An arginine, long and positively charged, stood out among the many nonpolar side chains of a site on OBP6, an odorant-binding protein of the hoverfly Episyrphus balteatus. Structures and binding outcomes here were all computed from modelled interfaces, never measured.

Target sequence: MKKYTIVFFVVLINTLSNAATVPDRDALLKFVRAAIDDCYEDDAKTIKVEATGAAFESLITSDPNPPRATKCMRFCVMKSHNLYNEDNTLNIKQVQELFKHVYPEIMDETKLNIVGETTEQCVSHSATVEDRCEKSHDIAMCMITKLAQRGIDIKQI

Starting binder: MRSKFAQKYAKKLIKRIKKKSPKDAFFILLLQIFFINAEIANTPEEKKEKEERRKVVIEEMYALPKSLQ

Structure prediction before any mutation:
Amino acid sequence: MKKYTIVFFVVLINTLSNAATVPDRDALLKFVRAAIDDCYEDDAKTIKVEATGAAFESLITSDPNPPRATKCMRFCVMKSHNLYNEDNTLNIKQVQELFKHVYPEIMDETKLNIVGETTEQCVSHSATVEDRCEKSHDIAMCMITKLAQRGIDIKQI
Amino acid sequence: MRSKFAQKYAKKLIKRIKKKSPKDAFFILLLQIFFINAEIANTPEEKKEKEERRKVVIEEMYALPKSLQ
Repeated sequence: MKKYTIVFFVVLINTLSNAATVPDRDALLKFVRAAIDDCYEDDAKTIKVEATGAAFESLITSDPNPPRATKCMRFCVMKSHNLYNEDNTLNIKQVQELFKHVYPEIMDETKLNIVGETTEQCVSHSATVEDRCEKSHDIAMCMITKLAQRGIDIKQI
Repeated sequence: MRSKFAQKYAKKLIKRIKKKSPKDAFFILLLQIFFINAEIANTPEEKKEKEERRKVVIEEMYALPKSLQ
């Protein structure tokens, strides 16, 4: 009886810990909302990007065909990390500096050059995409795929 | 609960992010998800390890909320 009570209690504690992760999505969403404040889908600033729970869930699952709201949120997150020029074009040097800043143990000169070359290729491949949200998504997917193929493996810290 | 593989991965990941601002930590974790999801995993073992790493990253994201406030 007491042995099974202890096992049941341990299972219950683990369930409560998982419940904490579910409620804490609101805290992450609040952070994302603050980080993307003053971000718009258009140059005229008529369509403000909104951080919704559904868009955030799709963002963290890396859905290969995410809804537009998720693509716009990703653009705004990247913009909040100073990756874009004033004209909302992607700044290749800032992308290299971001990789150097967040992955200093991995990034040497050769790998930073690969990051730069890959960014240039992905920007070129997406040059005809006019919508900033769709373009940002195309570039991000292109970068992830090509960097992995070229041996940039940030999971091996 | 975590395999030995996942424990080794989590230790390295946590070491990387613990000196970072909450904003940088979140972005590192987001990039990790992007790279993991782009991996090609052909064998059952590769698929298991990929999913274990993904779960670790997600768990660390949810551990950030206090740091982000």

The binder had 69 residues in three helices. Its second helix crossed the site, passing that arginine, Arg74, while the first and third touched the flanks. Each new design was made from, and compared with, the best so far, called the working design.

## Design 1: F26R

The binder's Phe26, in helix 2, rested against target Phe31 and Val32. F26R was predicted to impair binding, and the model could not place the variant reliably. A charged side chain probably had little to gain among these nonpolar neighbors.

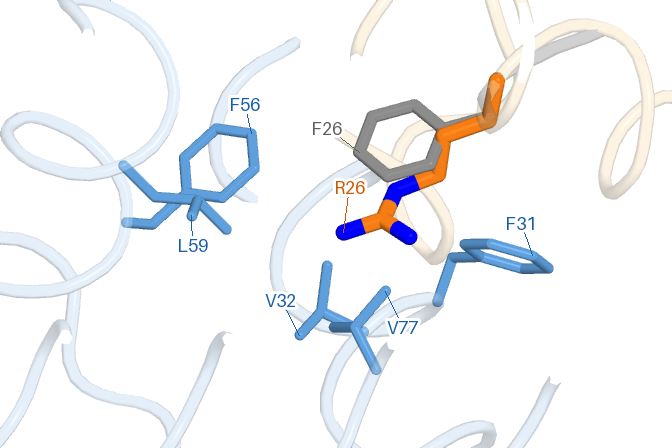
F26R, overlaid on the earlier pose near target Phe31 and Val32, with the old side chain gray, the new one orange and target residues blue. Each close-up shows one of several predicted models, with close polar atoms joined by dashes; some don't hold up in repeat predictions, and the text doesn't count them.

## Design 2: Y9N and R54W

Binder Tyr9, in helix 1, had no consistent target partner, and Arg54, in helix 3, only grazed target Ile60 and Thr61. With Y9N and R54W, the design came out behind in the prediction.

Asn9 hydrogen-bonded to the backbone of target Gln156 and Ile157, while Trp54 lay along Ile60 to Ser62 and bonded to the Ile60 backbone. Binder Arg16 lost touch with Ile157, but the contacts, mostly gains, did not explain the setback.

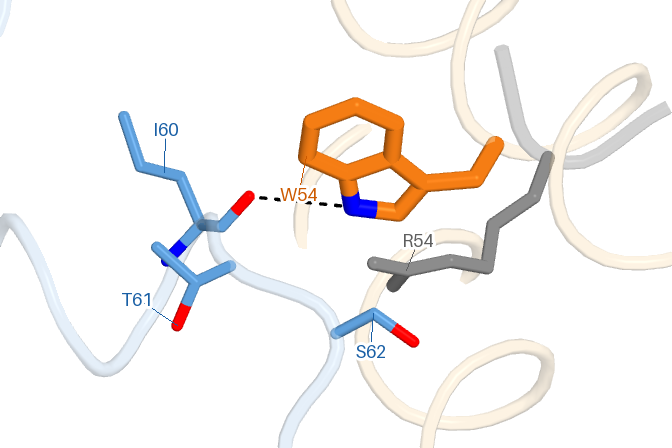
R54W beside target Ile60, Thr61 and Ser62.

## Design 3: P65K

Pro65, in the binder's third helix, touched target Asp24, Ala27 and Leu28. P65K left predicted affinity about the same. Lysine retained only Asp24, while binder Ile33 reached target Ile60 and small shifts elsewhere may have offset the loss. The starting binder remained the working design.

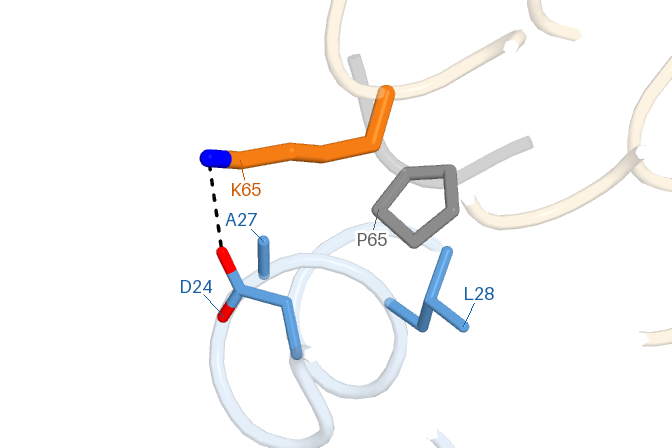
P65K with target Asp24, Ala27 and Leu28.

## Design 4: I33W

Binder Ile33, in helix 2, made only glancing contact with target Ile60 and Ser62. I33W was computed to be unfavorable and gave no dependable pose. Light contact need not mean spare room, and the broad indole ring may not have fitted.

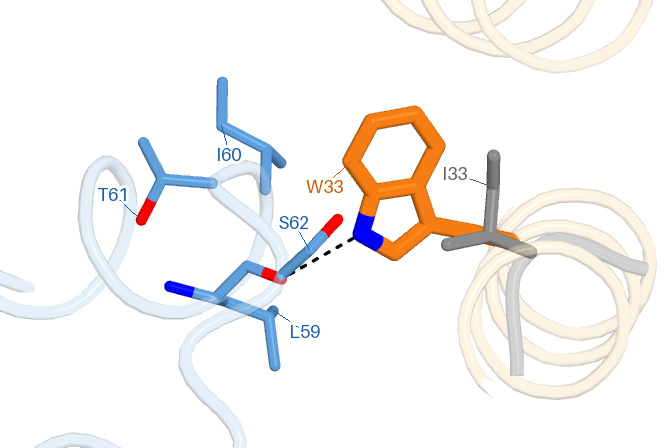
I33W next to target Leu59, Ile60, Thr61 and Ser62.

## Design 5: P65Y

P65Y put an aromatic ring in place of the binder proline that met target Asp24, Ala27 and Leu28. The modelled interface scored much as before, and the mutation was not kept. Tyrosine touched target Ala27 and Phe31, as binder Lys23 lost Phe31. With proline, lysine and tyrosine all comparable, this position appeared tolerant.

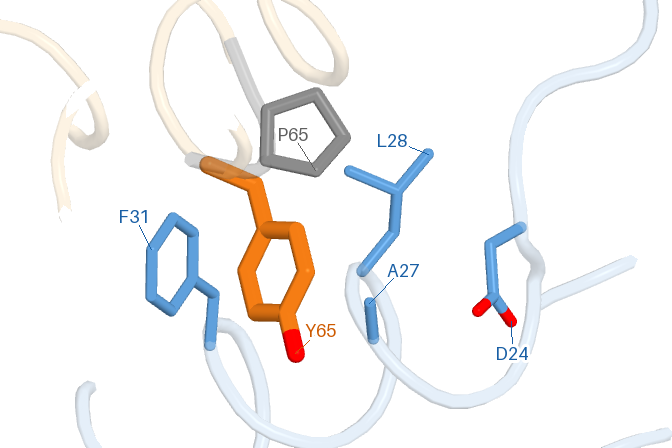
P65Y among target Asp24, Ala27, Leu28 and Phe31.

## Design 6: Y9R and Y62H

Y9R replaced the binder tyrosine that lacked a steady partner. Y62H, in helix 3, replaced one that hydrogen-bonded to target Arg25 and leaned on Leu28. Predicted affinity was lower, and the pose was uncertain. Histidine may have been too small to cover the same surface, though the two mutations could not be judged separately.

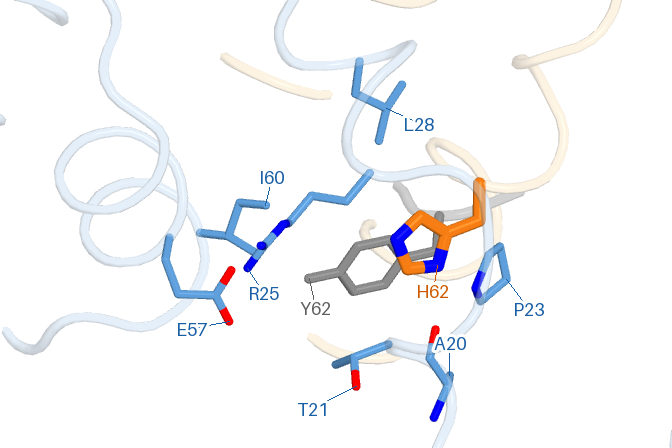
Y62H near target Arg25, Leu28, Glu57 and Ile60.

## Design 7: F34D

The binder's Phe34, in helix 2, lay against target Arg74 and Ile144. With F34D, the modelled interface improved greatly, and this became the working design.

Asp34 formed a salt bridge with Arg74 and a hydrogen bond with target Ser62, while still touching Ile144. The likely lesson was that a charged group within a nonpolar site needs a partner. Phenylalanine could only cover the arginine, whereas aspartate could balance its charge.

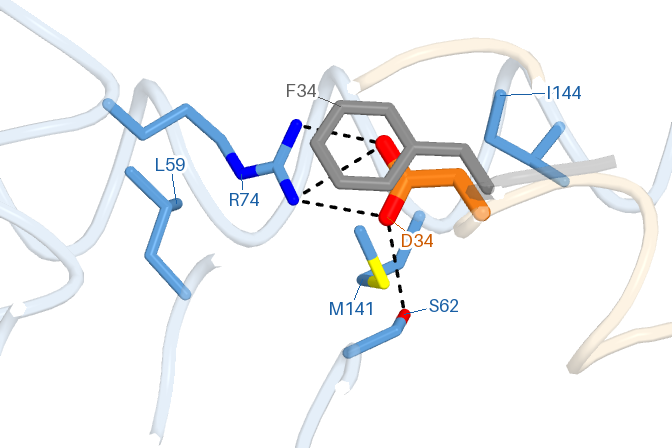
F34D with target Ser62, Arg74 and Ile144.

## Design 8: N37E

Binder Asn37, a turn further along helix 2, touched target Ser62 and hydrogen-bonded to its backbone. N37E came out ahead in the prediction and was carried forward with Asp34.

Glu37 stayed against Ser62 without that hydrogen bond, and binder Glu39 gained a salt bridge to target Lys155. The benefit may have been indirect, since glutamate suits a helix better than asparagine does.

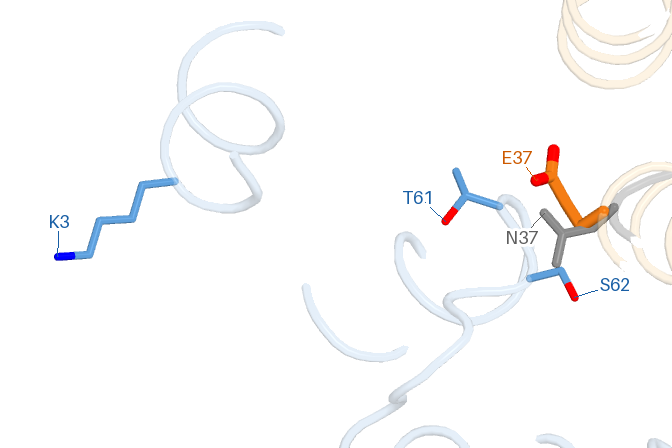
N37E beside target Thr61 and Ser62.

## Design 9: F26V and I33R

In the working design, binder Phe26 contacted target Phe31, Val32, Phe56 and Ile60, and Ile33 lay along Ile60 to Ser62. Together, F26V and I33R were computed to be strongly unfavorable, with no trustworthy pose. Valine may have left a gap, or arginine may have crowded a close fit. Either would agree with the earlier mutations at these positions.

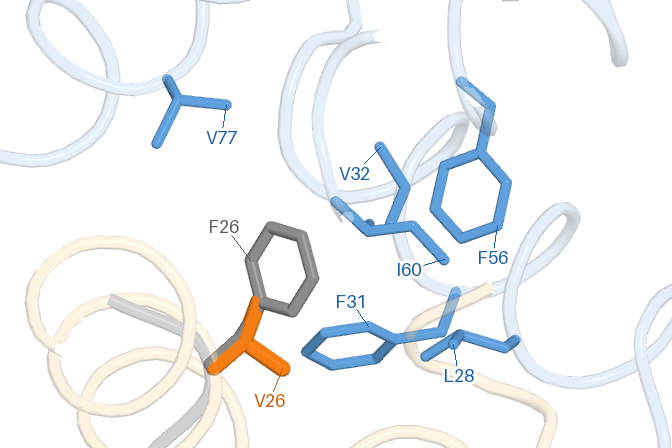
F26V, overlaid on the earlier pose, among target Phe31, Val32, Phe56 and Ile60.

## Design 10: F27N

Phe27, in the binder's second helix, nestled against target His81 and Leu98. Predicted affinity was far lower with F27N, and the model settled on no convincing arrangement. A small polar amide presumably could not replace the ring's broad nonpolar surface.

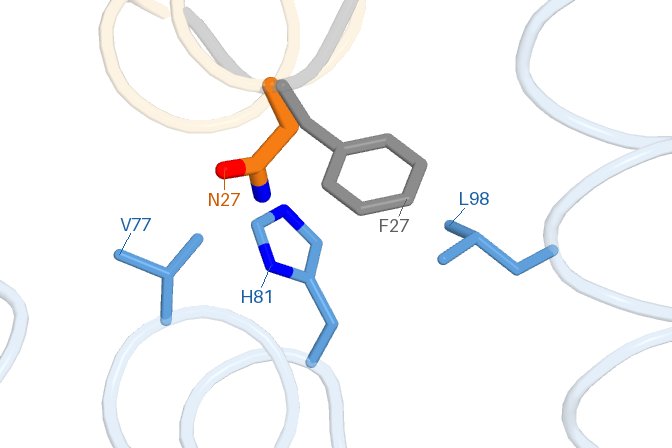
F27N, overlaid on the earlier pose, near target Val77, His81 and Leu98.

## Design 11: I28Y and L30F

I28Y and L30F both enlarged side chains in helix 2. Binder Ile28 had touched target Val102 and Tyr103, and Leu30 had touched Leu59, Ile60 and Val77. The modelled interface deteriorated sharply, leaving the binder's placement in doubt. Crowding was a plausible cause, but either ring, or both, could have been responsible.

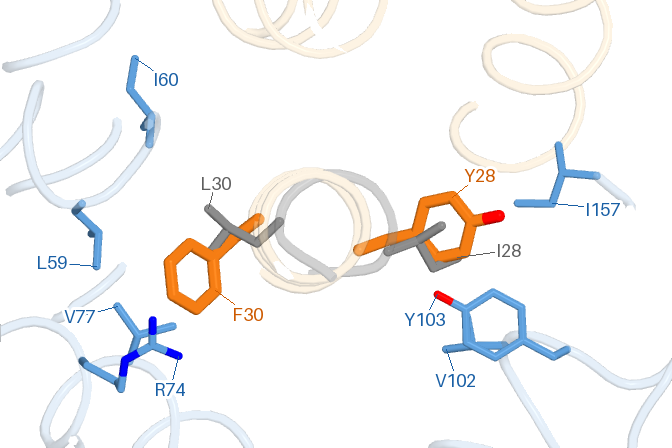
L30F and I28Y with target Leu59, Ile60, Val77, Val102 and Tyr103.

## Design 12: Q32H

Binder Gln32, in helix 2, hydrogen-bonded to the backbone of target Ile154 and touched Ile157. Q32H made no appreciable difference to predicted binding, so glutamine stayed. Histidine rested on Ile154 without the hydrogen bond, and binder Arg53 reached target Lys155. That particular bond thus seemed dispensable, at least with another polar residue in place.

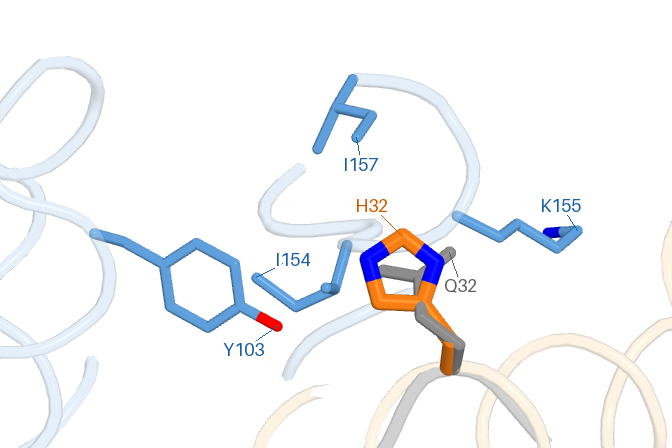
Q32H near target Tyr103, Ile154, Lys155 and Ile157.

## Design 13: I36V and M61F

The binder's Ile36, in helix 2, touched target Lys155, and its Met61, in helix 3, touched Ile60. The combination of I36V and M61F was predicted to improve binding, and both entered the working design.

Each new residue kept its predecessor's partner. Elsewhere, binder Tyr9 reached target Ile157, Phe26 reached Val77 and Gln32 settled against Ile154, while Leu30 lost Ile60. The helices may have seated better, but neither mutation could be credited alone.

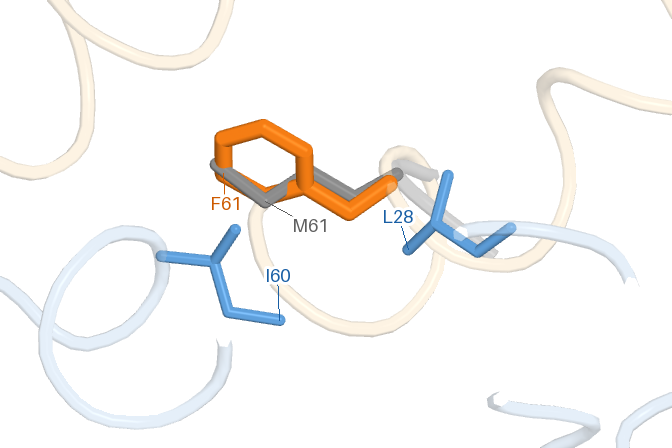
M61F beside target Leu28 and Ile60.

## Design 14: Q32M

Binder Gln32 now hydrogen-bonded to both target Tyr103 and the Ile154 backbone. Q32M came out far behind in the prediction and yielded no reliable pose. Methionine is similar in length but a poor hydrogen-bond partner. Since histidine had been tolerated, the position probably needed polarity more than any one bond.

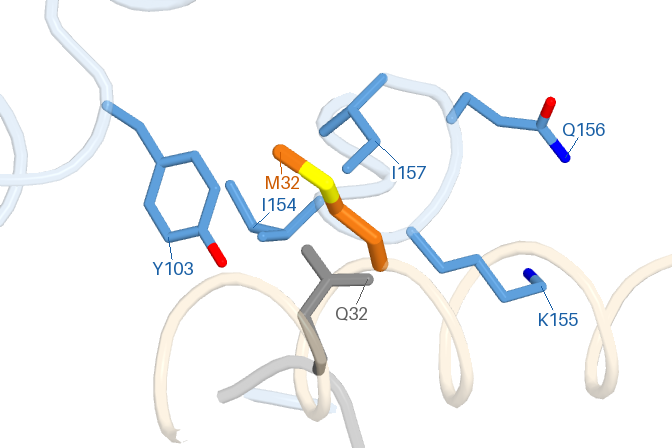
Q32M, overlaid on the earlier pose, near target Tyr103 and Ile154.

## Design 15: L31F

Leu31, in the binder's second helix, sat against target Phe99 and Tyr103. L31F was computed to be unfavorable.

The ring kept those partners and added target Ile144 and Leu147. However, hydrogen bonds disappeared between binder Lys12 and target Ile157, Arg16 and Val102, and Ile28 and Tyr103. The extra bulk may have nudged the binder away from these partners, costing more than it gained.

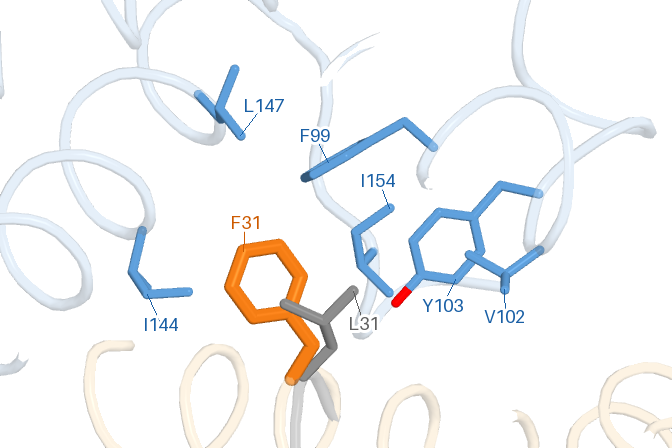
L31F among target Phe99, Tyr103, Ile144 and Leu147.

## Design 16: E37D

E37D shortened the binder glutamate that lay against target Ser62. The modelled interface deteriorated. Aspartate still touched Ser62, and the hydrogen bonds of binder Arg53 and Arg54 shifted, offering no clear explanation. Charge alone apparently was not enough, and aspartate's weaker preference for helices may have mattered.

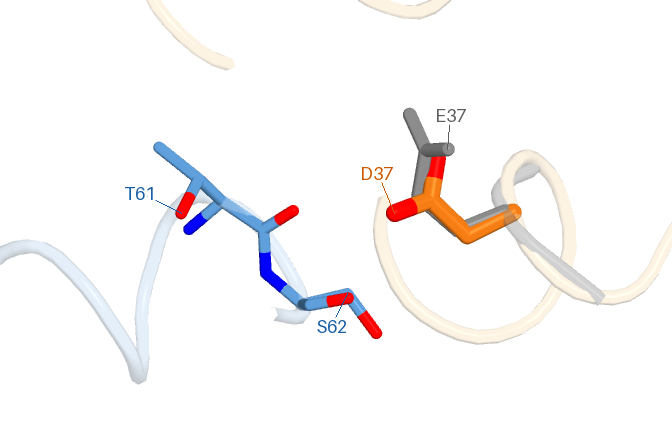
E37D next to target Thr61 and Ser62.

## Design 17: E37P

E37P exchanged the same binder glutamate, beside target Ser62, for proline. Predicted affinity was lower. Proline scarcely reached Ser62, binder Phe35 lost target Asp153 and Lys155, and Lys12 lost its hydrogen bond to Ile157. Lacking a backbone NH, proline probably disturbed this end of helix 2.

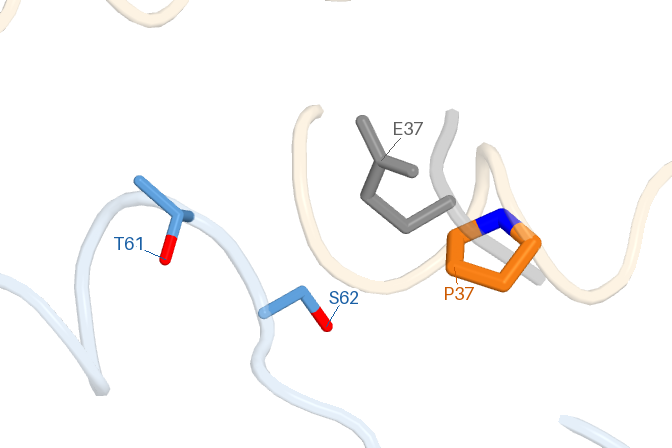
E37P with target Thr61 and Ser62.

## Design 18: Q32M and E37S

Q32M removed the binder amide bonded to target Tyr103 and Ile154, and E37S trimmed the side chain touching Ser62. The pair was predicted to impair binding severely, and no credible pose emerged. Q32M had done as much alone, so serine's own effect remained unknown.

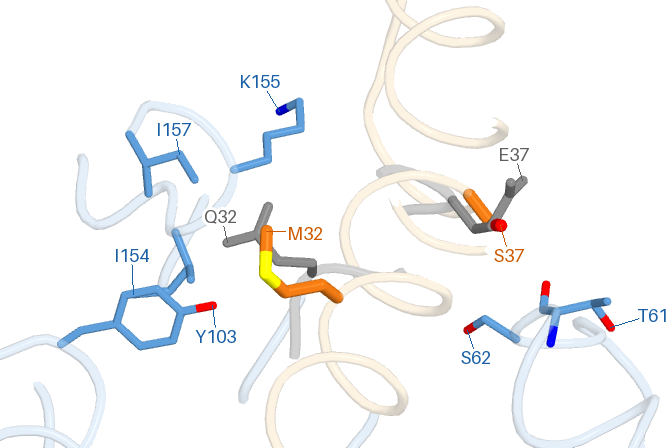
Q32M and E37S, overlaid on the earlier pose, near target Ser62, Tyr103 and Ile154.

## What the predictions favored

Design 13 was the best overall, carrying F34D, I36V, N37E and M61F. It came out far ahead of the start in the prediction, with a confidently modelled interface.

Final binder: MRSKFAQKYAKKLIKRIKKKSPKDAFFILLLQIDFVEAEIANTPEEKKEKEERRKVVIEEFYALPKSLQ

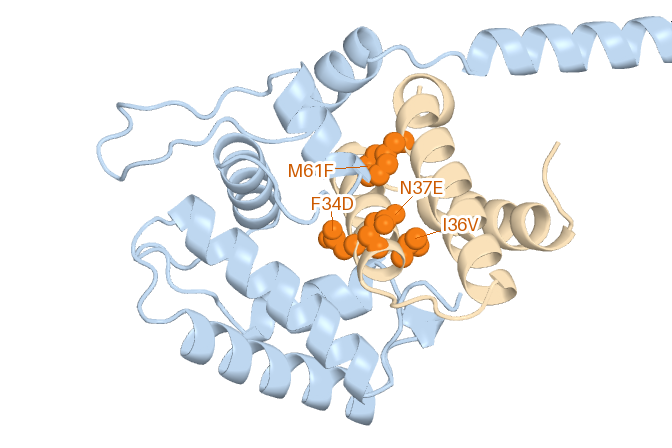
The final complex, with the target pale blue, the binder pale orange and side chains that differ from the start as orange spheres.

Helix 2 carried the interface. The predictions most clearly favored aspartate at binder position 34, paired with target Arg74 and Ser62. Around it they favored phenylalanine at 26, against target Val32, Phe56 and Val77, and at 27, against His81 and Leu98. Medium aliphatic side chains suited 31 and 33 and, on evidence from paired mutations only, 28 and 30. Binder Phe35, never varied, covered the target's Ile144, Leu147 and Ile154.

Binder position 32 called for a polar residue facing target Tyr103 and Ile154, and glutamate fared best of those tried at 37. Val36 and Phe61 were supported only as a pair, while position 65 accepted varied chemistry.

The predictions argued against charged or small polar replacements for the aromatics at 26 and 27, bulky rings at 31 or 33, methionine at 32, and aspartate or proline at 37. Overall, they favored closely fitted nonpolar side chains with a well-placed acid to meet the target's arginine.